# An antibody Fv modeled against a molybdopterin synthase sulfur carrier subunit

The starting design was an antibody Fv set against the molybdopterin synthase sulfur carrier subunit from Bacteroidota.

Target sequence: MKLTIALFGITREIVGSPQLELTVPAGQSVQELLAELHQSFPALGQLRSLAVAVNNEYAQPGTQLQERDEIALIPPVSGG

Starting Fv: VH: EVQLVESGGGLVQPGGSLRLSCAASGLTISDYTMRWVRQAPGKGLEWVSLIISDTFTRYADSVKGRFIISRHNSKNILYLQMNSLRAEDTAVYFCARSDIDNILDVWGQGTAVTVSA VL: DIQLTQSPSFLSASVGDRVTITCRASQGIESFLAWYQQKPGRAPKLLIYAASNLQSGVPSRFSGSGSGTVFTLTISSLQPEDFATYYCQQVYSPPITFGQGTKLEIK

Modelled complex:
């Protein structure tokens, strides 16, 4: 399953690009995606928080991803 | 009040070294991406380096391999170790805080570095 | 790297004038553009972020517009304290880059 992940703010600096494409197992969860991203980009794991938005809504760790999903990494907001 | 104060600038010969410091107050530097930006006399702004964590730093090509950004979290101080200095490194050096959108919302007042033979 | 080109590089205007400065990006950057003001001997100060959002504490005579590749900074009624150099900056794709600057002089 091919995912396209939009990156914002500090996550662009860490990855070096405005977006990232990944091939992942079908039905991968948000939590599993984050684990893979932390392995590939350890600096993401050092952020105070890192949220995943799916189709413009914050997703829960157990949310299953689909190839058609609009996925974004949302870095921490100051004070938030 | 949030404040950044640079120090350590001065006159140095080509090939020399200098360490810049940036003392932060009203913010914890380990919570933010911190950057160095420089401005040569009469010129524009040039990004030099960033630190996100102790294991993630980046450098402009013009300084890569010669400059080392670091921080001391308990003292709340950002550093720039500048080695093998060249005349083209002559500039005012600013430290700056990046907000979540990579925008430089807090700047220090700058410290001047002159590299002259 | 994304290049930003400002026009004009130099501008002379009178107090009370409406002033417009343009920043052009070498590729699309959506709205990921900031504007800074720098007075001689001082650090830059953030004016505008995300192309059009006014930073807290910045006078309302400053405004930003544009998206994609062309952006403008407008000062609706120029004041004596607005004499400065203005820089645009993109934060779309690393590394962050700045325009070459526009020096604004008051007649």
């Amino acid at each position: 399953m091919k995912l396209t992940i939009a990156l914002f703010g500090i996550t662009r600096e860490i990855v070096g690009s405005p977006q990232l494409e990944l091939t992942v197992p079908a039905g991968q969860s948000v939590q599993e995606l984050l684990a893979e991203l932390h392995q590939s980009f350890p600096a993401l794991g050092q952020l105070r928080s890192l949220a995943v938005a799916v189709n413009n809504e914050y997703a829960q760790p157990g949310t299953q991803l689909q190839e058609r999903d609009e996925i974004a990494l949302i870095p921490p907001v100051s004070g938030g | 009040e949030v404040q950044l104060v640079e120090s350590g600038g001065g006159l140095v010969q080509p090939g020399g070294s200098l360490r810049l410091s940036c003392a932060a107050s009203g913010l914890t530097i380990s919570d933010y991406t911190m950057r160095w930006v420089r401005q040569a006399p009469g010129k524009g702004l040039e990004w030099v380096s960033l630190i996100i964590s102790d294991t993630f730093t980046r450098y402009a090509d013009s300084v890569k391999g010669r400059f080392i950004i670091s921080r001391h979290n308990s003292k709340n101080i950002l550093y720039l170790q500048m080695n093998s200095l060249r005349a083209e490194d002559t500039a005012v050096y600013f430290c700056a805080r990046s907000d979540i959108d990579n925008i430089l919302d807090v700047w220090g007042q700058g410290t001047a570095v002159t590299v002259s033979a | 790297d994304i290049q930003l080109t400002q026009s004009p590089s130099f501008l002379s205007a009178s107090v009370g004038d409406r002033v417009t400065i343009t920043c052009r990006a070498s590729q699309g950057i959506e709205s990921f553009l900031a504007w800074y003001q720098q007075k001689p001997g001082r650090a830059p100060k953030l004016l505008i972020y995300a192309a059009s959002n006014l930073q807290s504490g910045v006078p309302s005579r400053f405004s930003g517009s544009g998206s994609g590749t062309v952006f403008t900074l407008t000062i609706s009624s120029l004041q004596p304290e607005d004499f400065a150099t203005y820089y645009c900056q993109q934060v779309y794709s690393p590394p962050i880059t700045f325009g070459q600057g526009t020096k604004l002089e008051i007649k």

Numbering is sequential along each chain; binder residues are marked heavy or light, and unmarked residues are the target's. All structures and outcomes were computed, and none was measured experimentally.

The heavy chain lay against the target's helical residues Ile10, Glu13, Ile14, Ala43 and Gln46, with heavy Arg35 forming a salt bridge to Glu13. CDR-H3 reached Gly9 and Val77, while the light chain covered Phe8, Arg12 and Pro18. This design was the first running best.

(1) The first candidate changed heavy phenylalanine 56 to tyrosine, light phenylalanine 32 to tyrosine and light tyrosine 92 to asparagine. The original residues had touched, respectively, Glu13, Ile14 and Ala43; Phe8 and Arg12; and Arg12 and Pro18. When these edits were modeled, the complex was greatly destabilized. No reliable pose emerged, leaving the cause unresolved.

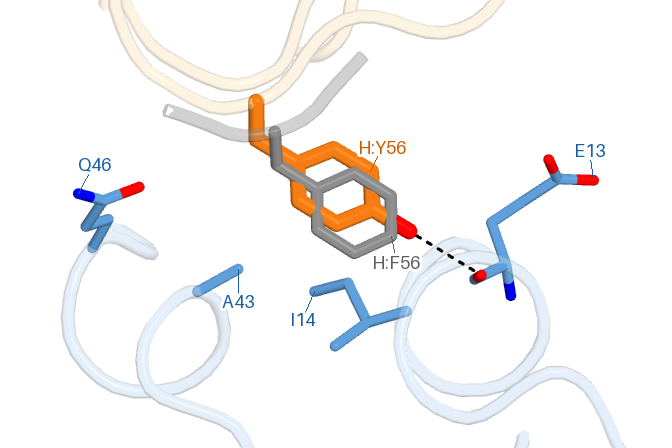
Heavy phenylalanine 56 to tyrosine near Glu13, Ile14, Ala43 and Gln46, with the old side chain gray, the new orange and target residues blue. These views use one predicted model apiece and draw its polar contacts as dashes; the text follows the consensus of the predictions, so the two can differ.

(2) Heavy leucine 50 to glutamate was paired with heavy isoleucine 52 to threonine. The leucine had rested against Glu13, the isoleucine against Ile10 and Ile14. This variant was predicted to perform far worse than the running best. Its placement was uncertain, but an acid beside Glu13 and a polar group on a hydrophobic patch were both plausible liabilities.

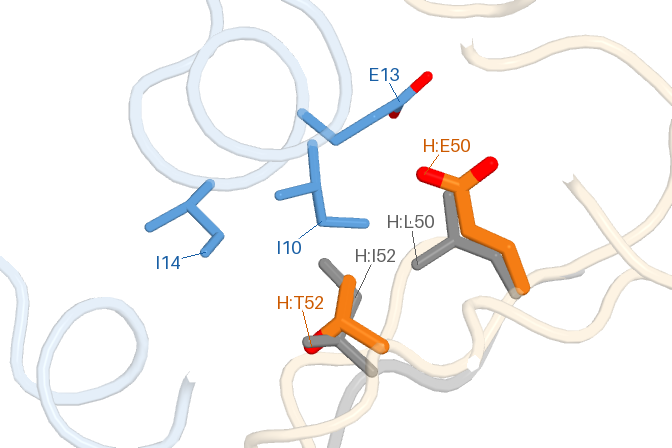
Heavy leucine 50 to glutamate and isoleucine 52 to threonine, laid onto the earlier pose, with Ile10, Glu13 and Ile14.

(3) Heavy isoleucine 52 to leucine, heavy asparagine 102 to aspartate and light serine 93 to valine came together. The isoleucine had touched Ile10 and Ile14, the asparagine had hydrogen-bonded to the Gly9 backbone, and the serine had met Pro18. The set seemed inconsequential for predicted binding and was not kept. Heavy Leu52 additionally reached Leu47, whereas heavy Asp102 lost the hydrogen bond and sat near the like-charged Glu13, so gain and loss may have canceled.

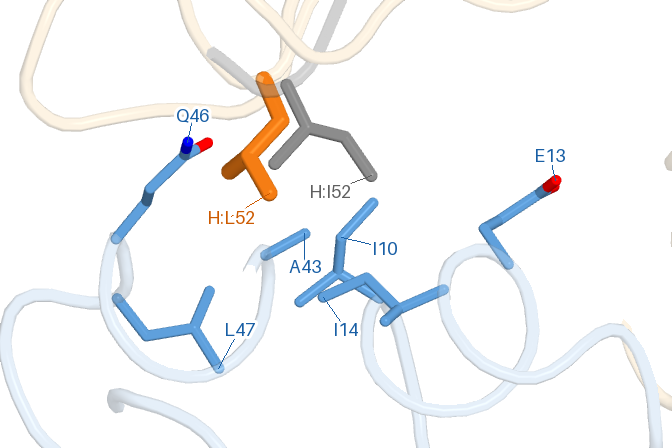
Heavy isoleucine 52 to leucine among Ile10, Ile14 and Leu47.

(4) This candidate changed heavy arginine 35 to asparagine, light phenylalanine 32 to tyrosine and light valine 91 to tyrosine. The arginine had paired with Glu13, the phenylalanine had covered Phe8 and Arg12, and the valine had grazed Arg12. The resulting binder was predicted to engage less tightly than the running best. It had no dependable pose, though removing the partner of Glu13 may have contributed.

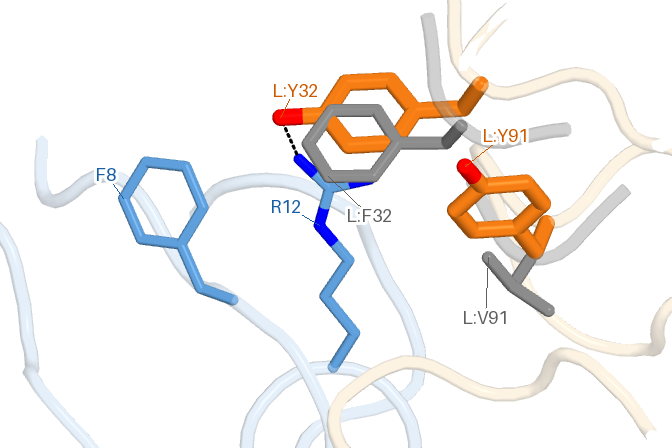
Light phenylalanine 32 to tyrosine and valine 91 to tyrosine beside Phe8 and Arg12.

(5) Heavy isoleucine 52 to valine shortened the side chain on Ile10 and Ile14. It accompanied light glutamate 30 to glycine, at a position without steady contact, and light valine 91 to tyrosine, at the edge of Arg12. When these edits were modeled, the complex was destabilized. The pose was again uncertain; reduced hydrophobic coverage or crowding by the tyrosine might have been responsible.

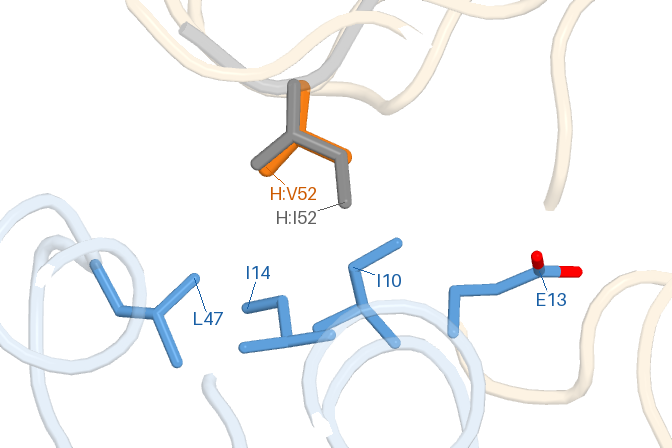
Heavy isoleucine 52 to valine near Ile10, Glu13, Ile14 and Leu47.

(6) Heavy isoleucine 29 to leucine altered a residue with no lasting target contact, while heavy serine 53 to histidine replaced a hydrogen-bond partner of Gln46. The variant was predicted to perform better than the running best, and succeeded it. Heavy His53 lay against Leu47, and heavy Leu29 stayed off the target. The ring's reach may have helped, although neither edit was tested alone.

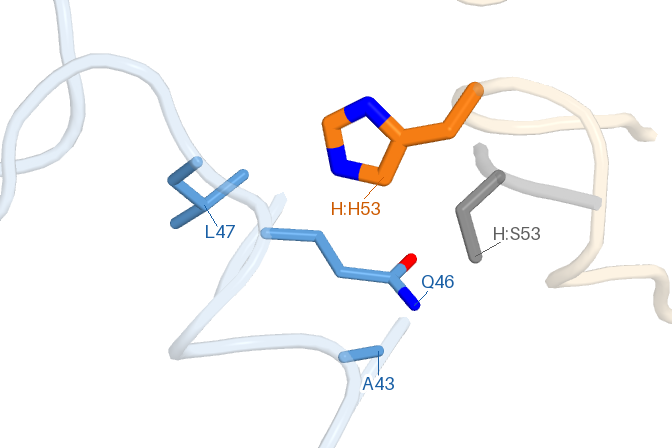
Heavy serine 53 to histidine beside Ala43, Gln46 and Leu47.

(7) Heavy threonine 33 to proline, where the threonine now only brushed Ile10, was combined with heavy histidine 53 to serine, where the ring touched Leu47. The pair appeared unfavorable to predicted binding. Heavy Pro33 met Ile10 and heavy Ser53 met Gln46, but the pose shifted. Contacts lost with Val77, Arg12 and Pro18 perhaps outweighed those gained around Ile10, Glu13 and Ile14.

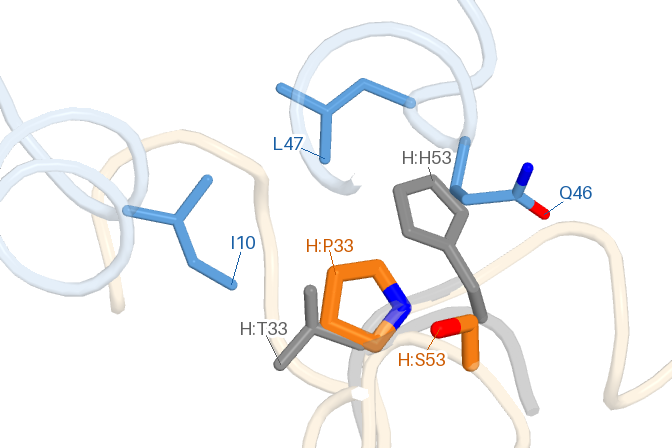
Heavy threonine 33 to proline and histidine 53 to serine near Ile10, Gln46 and Leu47, with the old binder laid onto the new pose.

(8) Heavy leucine 50 to tryptophan and light phenylalanine 32 to proline replaced residues touching Glu13 and the Phe8–Arg12 pair, respectively. This binder was predicted to engage far less tightly than the running best. No trustworthy pose was found. The indole may have been too large, or the proline may have distorted CDR-L1.

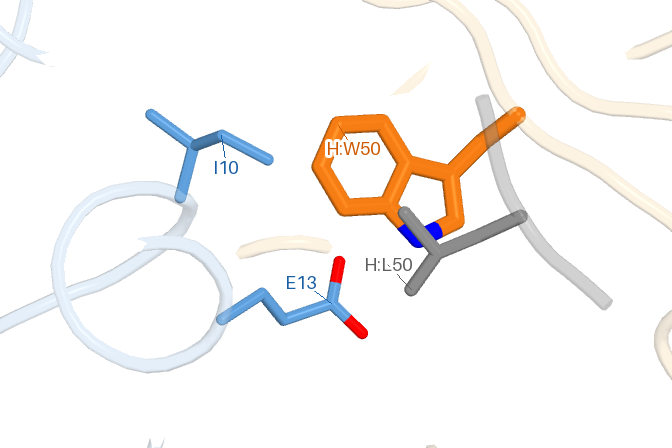
Heavy leucine 50 to tryptophan beside Ile10 and Glu13.

(9) Heavy isoleucine 100 to glycine removed a side chain lying on Pro75, Pro76 and Val77. With it came light phenylalanine 32 to glutamine, at Phe8 and Arg12, and light tyrosine 92 to tryptophan, at Arg12 and Pro18. In the model the complex was stabilized, and this became the running best. The pose shifted, and heavy Gly100 formed backbone-to-backbone hydrogen bonds with Ile10 and Pro76, probably because it could approach more closely. Light Trp92 took over Phe8 as light Gln32 withdrew, and kept the backbone hydrogen bond to Arg12. Heavy Asp31 and heavy Tyr32 reached Arg48.

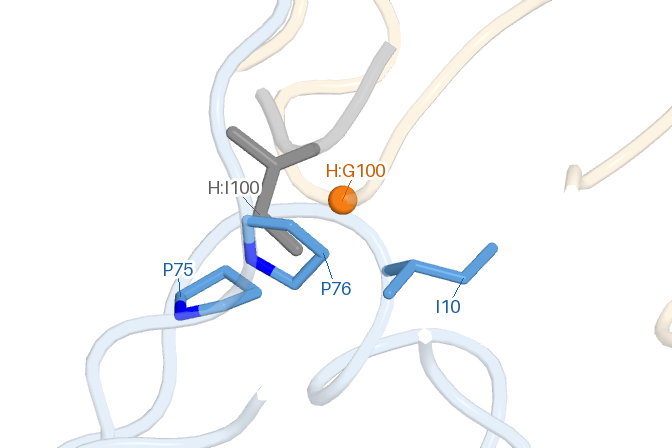
Heavy isoleucine 100 to glycine near Ile10, Pro75 and Pro76, with the old binder laid onto the new pose.

(10) Heavy phenylalanine 56 to leucine altered the contact with Glu13, Ile14 and Ala43. Heavy aspartate 99 to asparagine neutralized a residue that bridged to Arg48 and touched Pro76 through Ser78. The variant was predicted to perform worse than the running best. Heavy Leu56 retained Ile14 and Ala43, and heavy Asn99 hydrogen-bonded to Ser78, which probably did not compensate for the missing salt bridge.

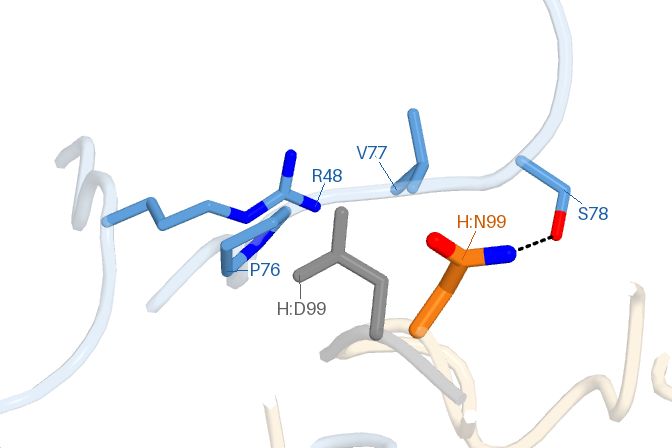
Heavy aspartate 99 to asparagine with Arg48, Pro76, Val77 and Ser78.

(11) The next candidate changed heavy aspartate 31 to serine, heavy threonine 33 to proline and heavy asparagine 102 to leucine. These positions had touched Arg48, Ile10 (faintly) and Gly9, respectively. The edits seemed favorable to predicted binding and were carried forward. Heavy Ser31 largely released Arg48, but heavy Pro33 and heavy Leu102 both settled against Ile10, suggesting a benefit from nonpolar enclosure. Proline's contrasting showing in candidate 7 may have reflected a different pose or companion edits.

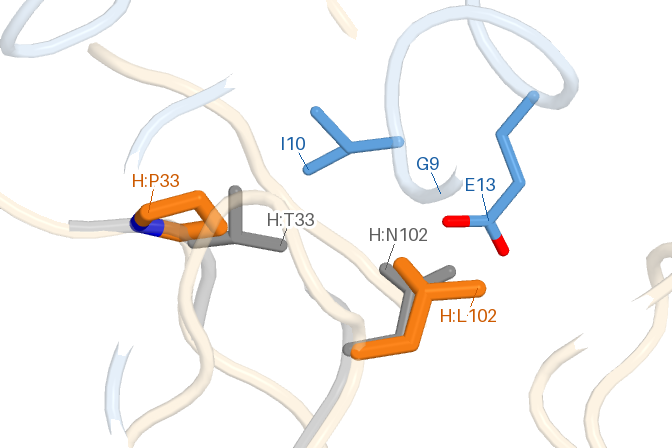
Heavy threonine 33 to proline and asparagine 102 to leucine around Gly9, Ile10 and Glu13.

(12) Heavy isoleucine 103 to leucine, at a residue skimming Ser78, was joined by light valine 91 to alanine, at one without steady contact. This binder was predicted to engage more tightly than the running best, and replaced it. Neither position gained a contact, although light Tyr49 now met Gly80. The contacts offered little further explanation.

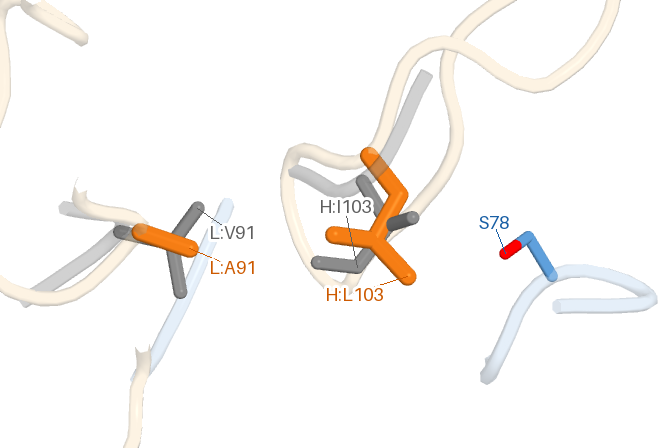
Heavy isoleucine 103 to leucine and light valine 91 to alanine, shown with Ser78.

(13) Heavy leucine 50 to phenylalanine enlarged the neighbor of Glu13, and heavy glycine 100 to aspartate added a side chain where the backbone bonded to Ile10 and Pro76. When they were modeled, the complex was strongly destabilized. Heavy Phe50 still touched Glu13, but heavy Asp100 lost the Pro76 hydrogen bond, and heavy Asp99 lost its bridge to Arg48. The added side chain may have pried CDR-H3 away.

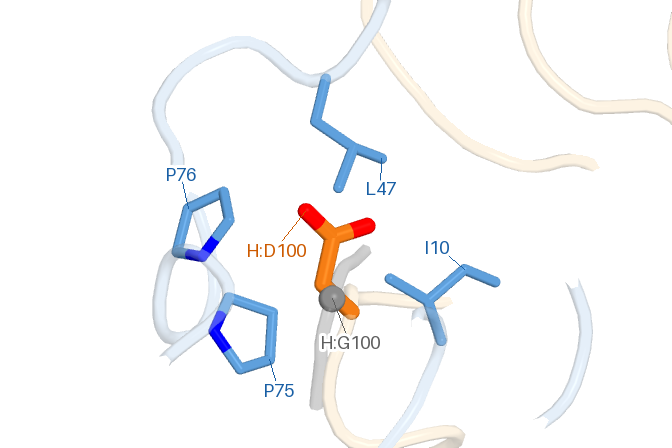
Heavy glycine 100 to aspartate among Ile10, Leu47, Pro75 and Pro76.

(14) Heavy aspartate 99 to phenylalanine, heavy leucine 102 to isoleucine and heavy aspartate 105 to glutamate were introduced together. The old residues had, respectively, bridged to Arg48, covered Gly9 and Ile10, and grazed Ser78 and Gly79. The variant was predicted to perform far worse than the running best. Heavy Phe99 touched Arg48 without pairing its charge, and heavy Ile102 lost steady contact. Added packing on Ser78, including by heavy Glu105, apparently could not offset these losses.

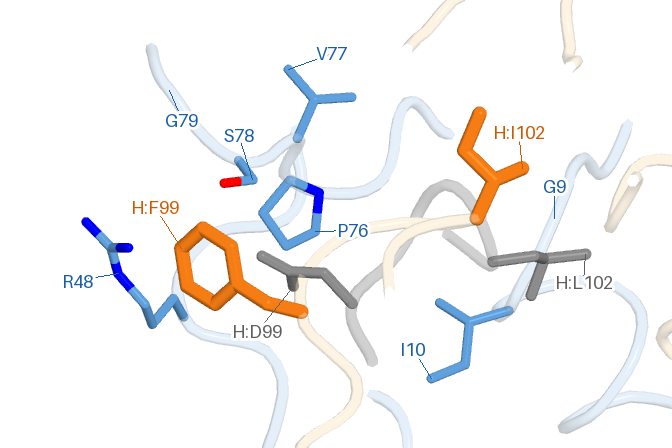
Heavy aspartate 99 to phenylalanine and leucine 102 to isoleucine near Gly9, Ile10, Arg48 and Pro76 through Gly79.

(15) Heavy histidine 53 to serine replaced a residue now hydrogen-bonded to Gln46, and light tryptophan 92 to tyrosine altered the ring on Phe8 and Arg12. The pair appeared inconsequential for predicted binding and was not adopted. Heavy Ser53 still touched Gln46, and light Tyr92 kept its packing and backbone bond with Arg12. The Gln46 hydrogen bond and Phe8 contact thus seemed dispensable here.

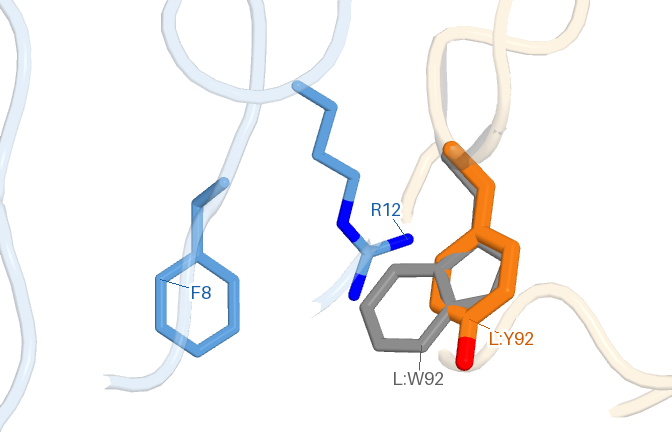
Light tryptophan 92 to tyrosine beside Phe8 and Arg12.

Candidate 12 was the best overall, with a confidently modeled interface and far better predicted binding than the start. It carried the edits of candidates 6, 9, 11 and 12.

Final Fv: VH: EVQLVESGGGLVQPGGSLRLSCAASGLTLSSYPMRWVRQAPGKGLEWVSLIIHDTFTRYADSVKGRFIISRHNSKNILYLQMNSLRAEDTAVYFCARSDGDLLLDVWGQGTAVTVSA VL: DIQLTQSPSFLSASVGDRVTITCRASQGIESQLAWYQQKPGRAPKLLIYAASNLQSGVPSRFSGSGSGTVFTLTISSLQPEDFATYYCQQAWSPPITFGQGTKLEIK

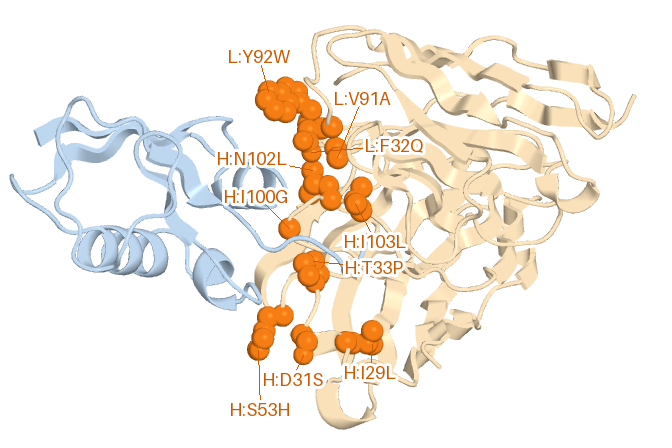
The final complex, with the target pale blue, the binder pale orange and side chains differing from the start as orange spheres.

Because edits always came in groups, the preference at any one position remained an inference. The predictions favored charge pairing through heavy Arg35 with Glu13 and heavy Asp99 with Arg48, and glycine at heavy 100, whose backbone met Ile10 and Pro76. Heavy Asp101, never edited, hydrogen-bonded to Pro76 and Ser78. The hydrophobic patch of Ile10, Ile14 and Ala43 suited nonpolar partners: heavy Pro33, heavy Leu102, heavy Phe56, and isoleucine or leucine at heavy 52. Arg12 suited an aromatic residue at light 92, while heavy 53 accepted histidine or serine in the final setting. The predictions argued against acidic or aromatic replacements for heavy Leu50, smaller residues at heavy 52, tyrosine at light 32 or light 91, aspartate at heavy 100, and removal of either salt bridge.